# Designing a nanobody against a DUF2007 protein

The target is a DUF2007 domain-containing protein from Verrucomicrobiota, possibly just one domain of it.

Target sequence: MITVAECANVDEALMIKSMLAGSGIEALVPDEFTAQNAPPYLFAGRGVRVQVNEDDAQNAREIIASLEIEES

The binder is a 125-residue nanobody, numbered sequentially rather than by an antibody scheme.

Starting sequence: QVQLVETGGGLVQTGGSLRLSCKASGRTSDLAVMGWFRQAPGKERDFVAKILVANGRTTYADSVKGRFTISRDNASNMVYLLMNNLKPEDTAVYYCAANDYYSSRWERPEAYQYWGQGTQVTVSS

Modelled complex:
């Protein structure tokens, strides 16, 4: 499993996970459960990771890139 | 395990142009994003532009929109910053940056793992 995105919050990470699942890519949000049982380390400047299998990483990056809000 | 090397900095007059280059070497196949930051004396590193490796989508800081263009050559692992209509406030050390994953905090230097040593751009009035 490798990281393909680091999100500002859990809701954003789960949205990306859901979209990847809709494209047939399994994703994990390992920090989801840590946030429930630890200090709010998500607010201490660390992002919430979205991870996929290495074999899916290139496809996941393409899908996530299509979501990024274009500023130009 | 990615090395970034910038070239193309120098002295230019107001209204002039420069093209910066950044060569990525090492384990570049996993890069997700490449971009440019700049740091004026006594200031923090500020976001300039980024380009997504997967689809070439670009994002610019408001202060450079319409004047600067970021581009990437996949075959050579080169990223360019074409800077037109340069102003004295563009004077800074320009840094190439890269990361293996997307970050929602892409304007922040902390979102990037790999950095070049920087190239000086000086814009005289």
């Amino acid at each position: 499993m490798i990281t393909v995105a680091e999100c500002a919050n859990v809701d954003e990470a789960l949205m990306i996970k859901s979209m990847l699942a809709g494209s047939g890519i399994e994703a994990l949000v390992p920090d989801e459960f840590t946030a429930q049982n630890a200090p709010p380390y998500l607010f201490a400047g660390r992002g919430v990771r979205v991870q996929v299998n290495e074999d899916d990483a290139q496809n996941a990056r393409e899908i996530i890139a299509s979501l990024e809000i274009e500023e130009s | 395990q990615v090395q970034l090397v910038e070239t193309g900095g120098g002295l230019v007059q107001t209204g002039g142009s420069l093209r910066l280059s950044c060569k990525a070497s090492g384990r570049t196949s996993d890069l997700a994003v490449m971009g440019w930051f700049r740091q004026a004396p006594g200031k923090e590193r500020d976001f300039v532009a980024k380009i997504l490796v997967a689809n070439g989508r670009t994002t610019y800081a408001d202060s450079v929109k319409g004047r600067f263009t970021i581009s990437r050559d996949n075959a050579s692992n080169m990223v360019y910053l074409l800077m037109n209509n340069l102003k004295p406030e563009d004077t800074a050390v320009y840094y190439c940056a890269a990361n293996d994953y997307y970050s929602s905090r892409w304007e922040r230097p902390e979102a990037y793992q790999y950095w070049g040593q920087g190239t000086q751009v000086t814009v005289s009035s």

The site combines a strand (target T3 to C7) with a helix (target R61 to A65). Initially, binder Y101, Y102 and S104 in CDR3 line the strand, with the latter two making backbone hydrogen bonds to it. Y102 also reaches the helix, as do binder L52 and A54 in CDR2.

All structures and statements about binding here come from prediction, not experiment.

## Design 1: R105Q

Replacing binder R105 with glutamine leaves computed binding about the same. The CDR3 arginine only grazes target G45, and glutamine only grazes target L42, so little seems to be at stake. The starting sequence remains the current lead.

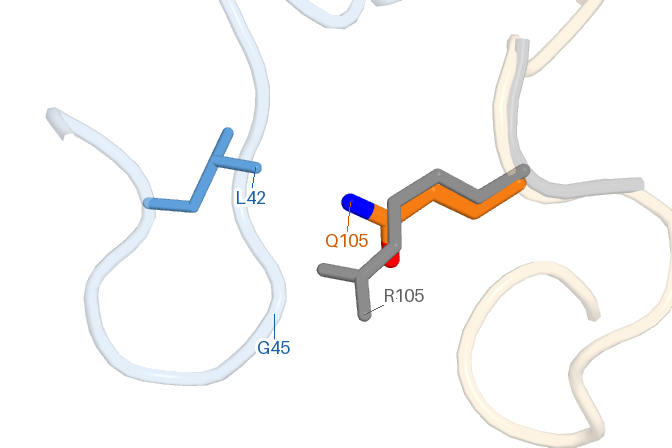
R105Q near target L42 and G45, with the old side chain gray, the new one orange and target residues blue. Throughout, dashed lines are the polar contacts of just the one model drawn; the description keeps to bonds found in a majority of the models.

## Design 2: A32F and Y101H

With A32F and Y101H together, computed binding goes up. In CDR1, alanine hardly reaches target R61, whereas phenylalanine packs against R61, I64 and A65. Histidine keeps the tyrosine's packing along target T3 to E6 and adds a hydrogen bond to E6.

Nearby, binder D30 gains a salt bridge and binder D100 a backbone hydrogen bond, both with target R61. Binder Y102 lets go of target R61 and A65 and hydrogen-bonds to E12. Better helix coverage and the new polar contacts could both contribute, so neither replacement gets sole credit. Both are carried forward.

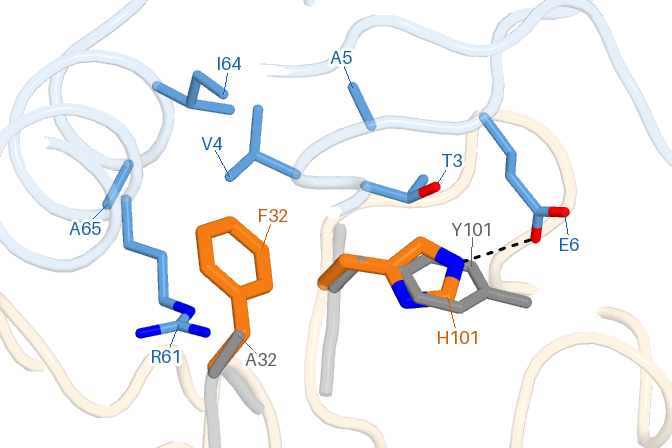
A32F and Y101H with target T3 to E6, R61, I64 and A65.

## Design 3: R105H

R105H makes no real difference to computed binding. In the current lead, the arginine hydrogen-bonds to the backbone of target A44, while histidine merely brushes target A8. That bond appears dispensable, and the lead is unchanged.

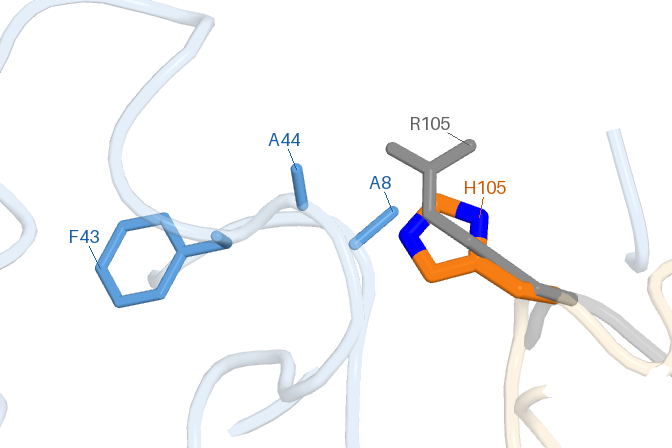
R105H near target A8, F43 and A44.

## Design 4: Y102I and W106R

Combining Y102I and W106R sends computed binding sharply down. Binder Y102 normally pairs its backbone with target V4 and E6, packs against A5, E12, I16 and I64, and hydrogen-bonds to E12. Binder W106 rests against target E71.

The variant cannot be placed reliably, so its contacts are unknown. Isoleucine lacks tyrosine's reach and hydroxyl, a plausible cause, but losing the tryptophan may matter too. Neither replacement is kept.

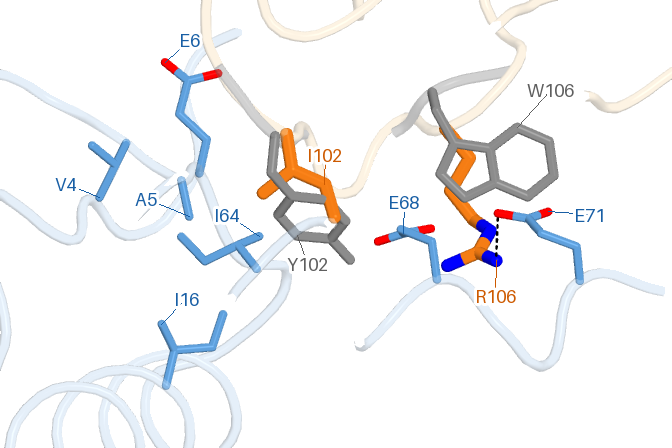
Y102I and W106R with target V4 to E6, I16, I64 and E71.

## Design 5: H101Y and Y102I

Computed binding also falls steeply for H101Y with Y102I. Both binder positions lie along the target strand in the lead, but this variant has no trustworthy pose. Since the starting design accommodates tyrosine at 101, suspicion falls on Y102I, though it is not tested alone. The current lead stays.

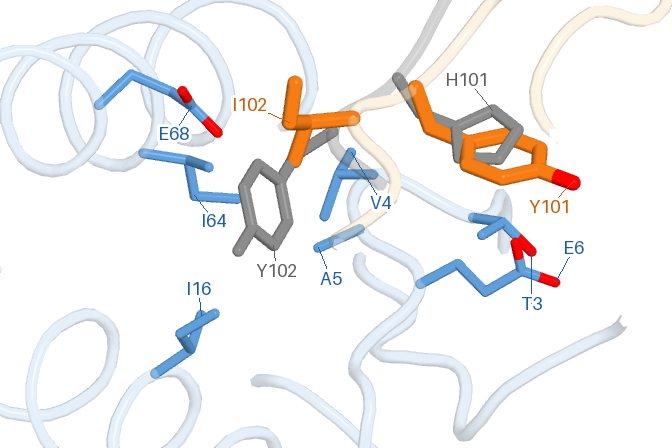
H101Y and Y102I with target T3 to E6, I16 and I64.

## Design 6: F32M

F32M on its own takes computed binding a long way down. Methionine touches the same target residues as phenylalanine (R61, I64 and A65), so the contacts do not explain the drop. Perhaps a flat, rigid ring covers this helix face better than a flexible chain. Phenylalanine is retained.

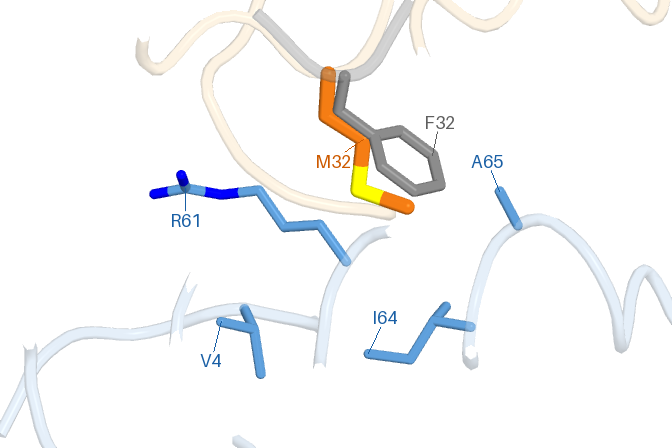
F32M against target R61, I64 and A65.

## Design 7: S104R

When binder S104 becomes arginine, computed binding goes down. The backbone pairing with target E6 and the packing on C7 and A8 survive, but the hydrogen bond to the A8 backbone disappears. A small hydroxyl probably suits this spot close to the target's main chain, and the lead keeps its serine.

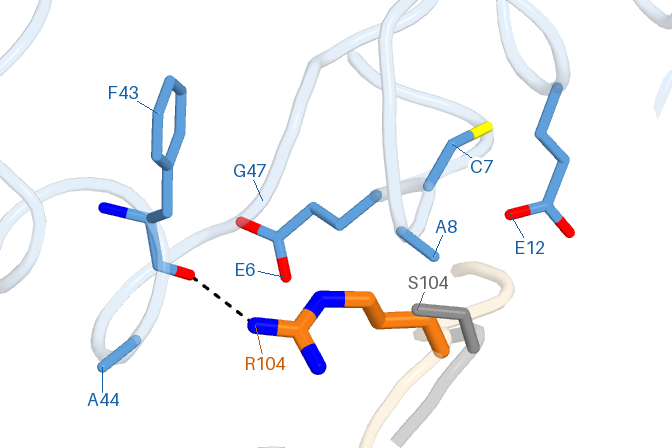
S104R beside target E6, C7, A8 and E12.

## Design 8: S104L

S104L brings computed binding down heavily. No dependable pose emerges to compare with serine's contacts at target E6, C7 and A8. Leucine has no side-chain hydrogen bond to offer, and its branched bulk may be harder to swing aside than arginine's flexible chain. It is discarded.

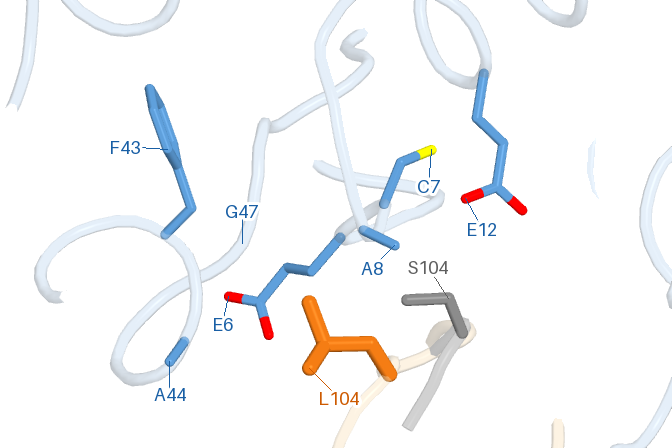
S104L beside target E6, C7, A8 and E12.

## Design 9: R57M

Computed binding holds steady with R57M. This CDR2 replacement trades a salt bridge with target E70 for packing against target E68. The salt bridge lies near the target's chain end, where exposure to water may make it worth little. The current lead keeps R57.

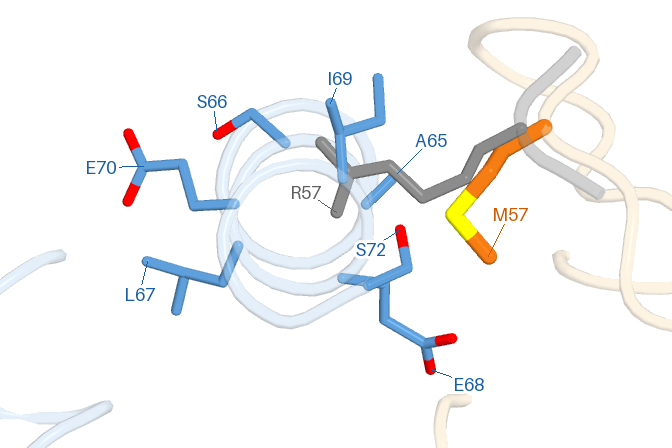
R57M near target E68, I69 and E70.

## Design 10: R57N

R57N likewise leaves computed binding roughly level. Asparagine gives up the salt bridge to target E70 and settles against target I69. With both a greasy and a small polar residue tolerated, positive charge seems unnecessary here. The lead does not change.

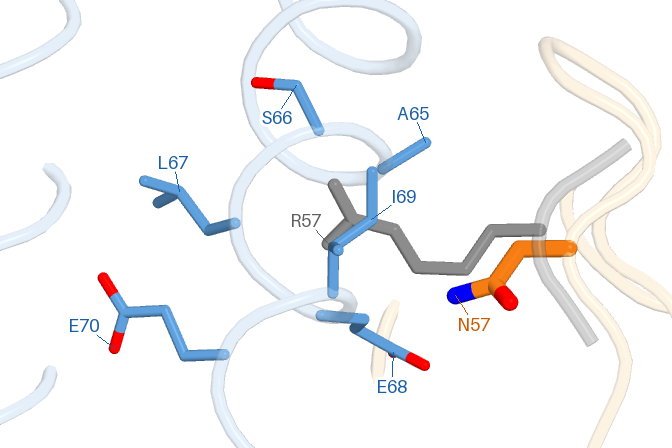
R57N near target E68, I69 and E70.

## Design 11: F32Y

With F32Y, computed binding goes up. Tyrosine preserves the ring's packing on target R61, I64 and A65, extends it to E68, and hydrogen-bonds to both E68 and the A65 backbone. The only chemical difference is a hydroxyl, which likely helps by finding polar partners at the end of the helix. This becomes the current lead.

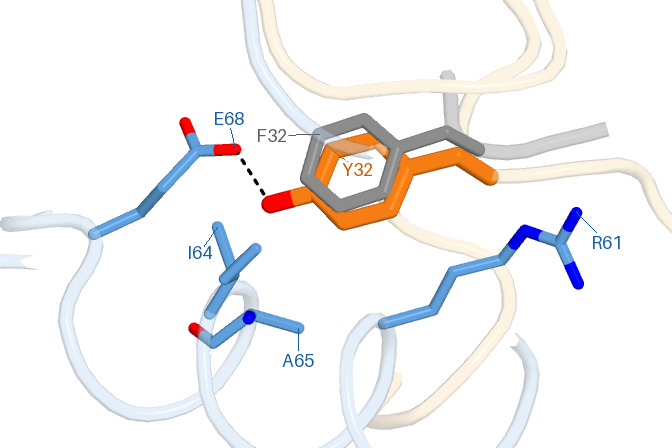
F32Y against target R61, I64, A65 and E68.

## Design 12: Y32V and H101V

The pair Y32V and H101V drives computed binding far down. Of the tyrosine's partners, valine at 32 reaches only target R61. Valine at 101 loses target V4 and the hydrogen bond to E6.

Binder D30 and D100 also lose their backbone hydrogen bonds to target R61, and binder Y102 shifts its hydrogen bond from target E12 to the R61 backbone. New packing, including binder N55 on target A65, does not appear to compensate. Short, nonpolar side chains may underfill either position or both, and neither is kept.

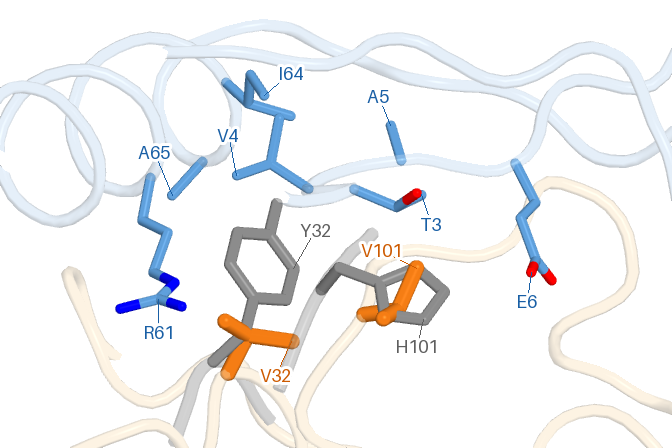
Y32V and H101V with target T3 to E6, R61, I64 and A65.

## Design 13: R105F

Putting phenylalanine in place of binder R105 has little effect on computed binding. The ring packs on target A8, where arginine only skims G45. Binder R57, K65 and S104 also gain polar contacts with target S66, E71 and E12, respectively. Extra contacts evidently need not improve the prediction, and the current lead stands.

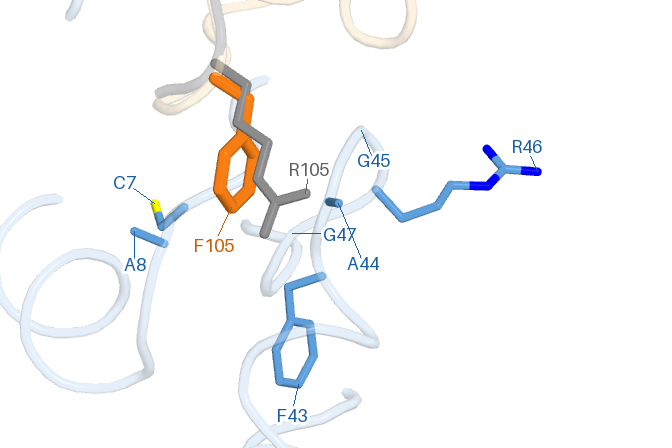
R105F near target C7, A8 and G45.

## Design 14: D30G

Computed binding is essentially unmoved by D30G. Glycine loses the salt bridge to target R61 but keeps the backbone hydrogen bond, while binder R57 gains a bond to the backbone of target S66. The charge at this CDR1 position looks optional, although the lead keeps D30.

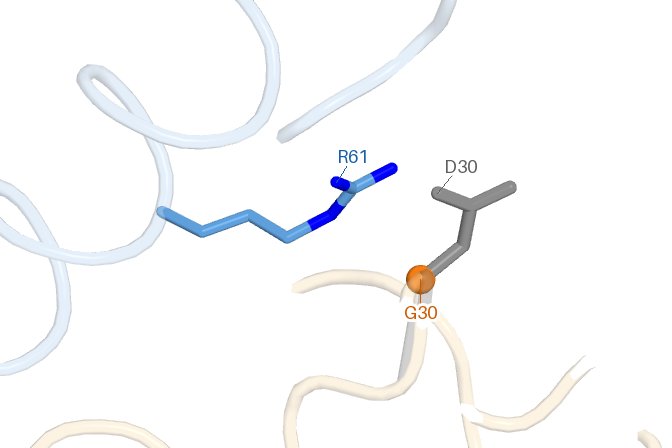
D30G beside target R61.

## Design 15: T58A and Y102N

For T58A with Y102N, computed binding goes down by a wide margin. Binder position 58 makes only glancing contact with target E70 either way. Asparagine at 102 keeps the backbone pairing and the packing on target A5 and I64. However, it stops packing on E12, I16 and E68, and hydrogen-bonds to E68 instead of E12.

Losing the ring between strand and helices is the likelier cause, which suggests that backbone pairing alone is not enough. Both replacements are dropped.

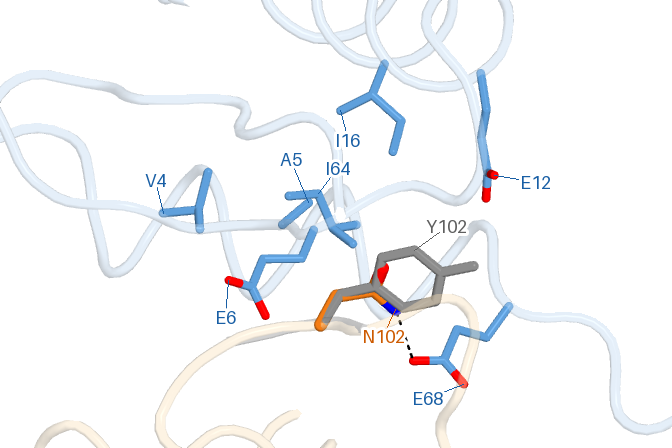
Y102N with target V4 to E6, E12, I16, I64 and E68.

## Design 16: L52A and R57Q

Making L52A and R57Q together lowers computed binding. Leucine packs on target A65 and E68, whereas alanine scarcely reaches A65. Glutamine swaps arginine's hydrogen bond to the target E68 backbone for packing on I69, and binder Y102 loses its packing on target E12.

Given the earlier tolerance at 57, the missing leucine is the stronger suspect, though this pair cannot prove it. The lead is unchanged.

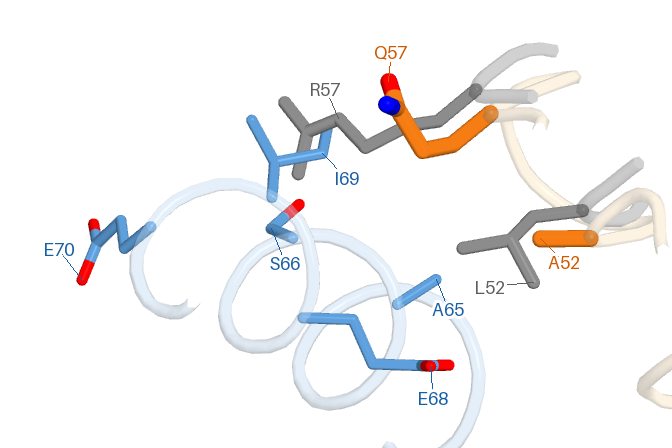
L52A and R57Q near target A65, E68, I69 and E70.

## Design 17: Y32M and T59D

Y32M plus T59D produces a large fall in computed binding. The model finds no reliable pose. Methionine removes the ring and hydroxyl that engage the target helix and E68, and it has already fared poorly at 32. Aspartate may add repulsion, since binder T59 lightly touches the acidic target E71. Neither is carried forward.

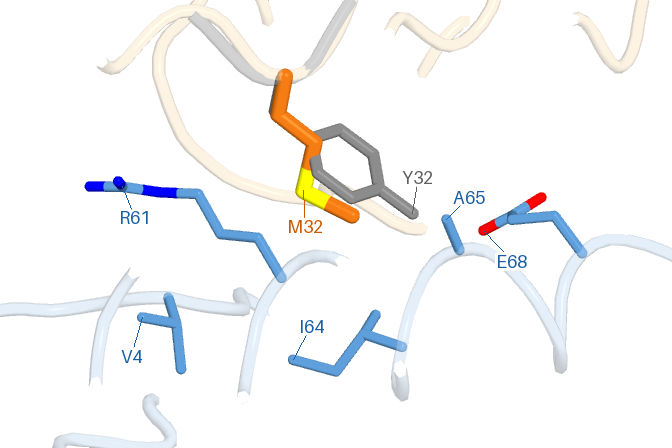
Y32M near target R61, I64, A65 and E68.

## What this target wants from a binder

The best overall is design 11, which differs from the start by A32Y and Y101H. Its computed binding is far higher than the starting design's, and its interface is predicted with confidence.

Final sequence: QVQLVETGGGLVQTGGSLRLSCKASGRTSDLYVMGWFRQAPGKERDFVAKILVANGRTTYADSVKGRFTISRDNASNMVYLLMNNLKPEDTAVYYCAANDHYSSRWERPEAYQYWGQGTQVTVSS

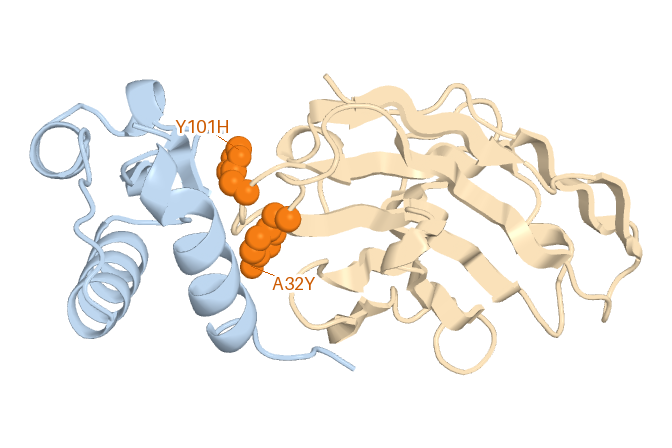
The final complex, with the target pale blue, the binder pale orange and the side chains that differ from the start as orange spheres.

The predictions favor a CDR3 whose backbone pairs with target V4 and E6. Along that stretch, they favor tyrosine at binder 102, reaching target E12, I16 and I64, and a small serine at 104, bonding to the A8 backbone. Histidine at binder 101 suits target E6, though its own contribution is never isolated.

On the helix, they favor an aromatic ring at binder 32, preferably tyrosine with its bonds to target A65 and E68. Leucine at binder 52 probably adds useful packing. Binder positions 30, 57 and 105 tolerate the replacements tried singly, so their charges seem to matter little.

Going by these predictions, avoid methionine at binder 32 and bulky side chains at 104. Be wary of shrinking 32, 52, 101 or 102, although that evidence comes from paired replacements.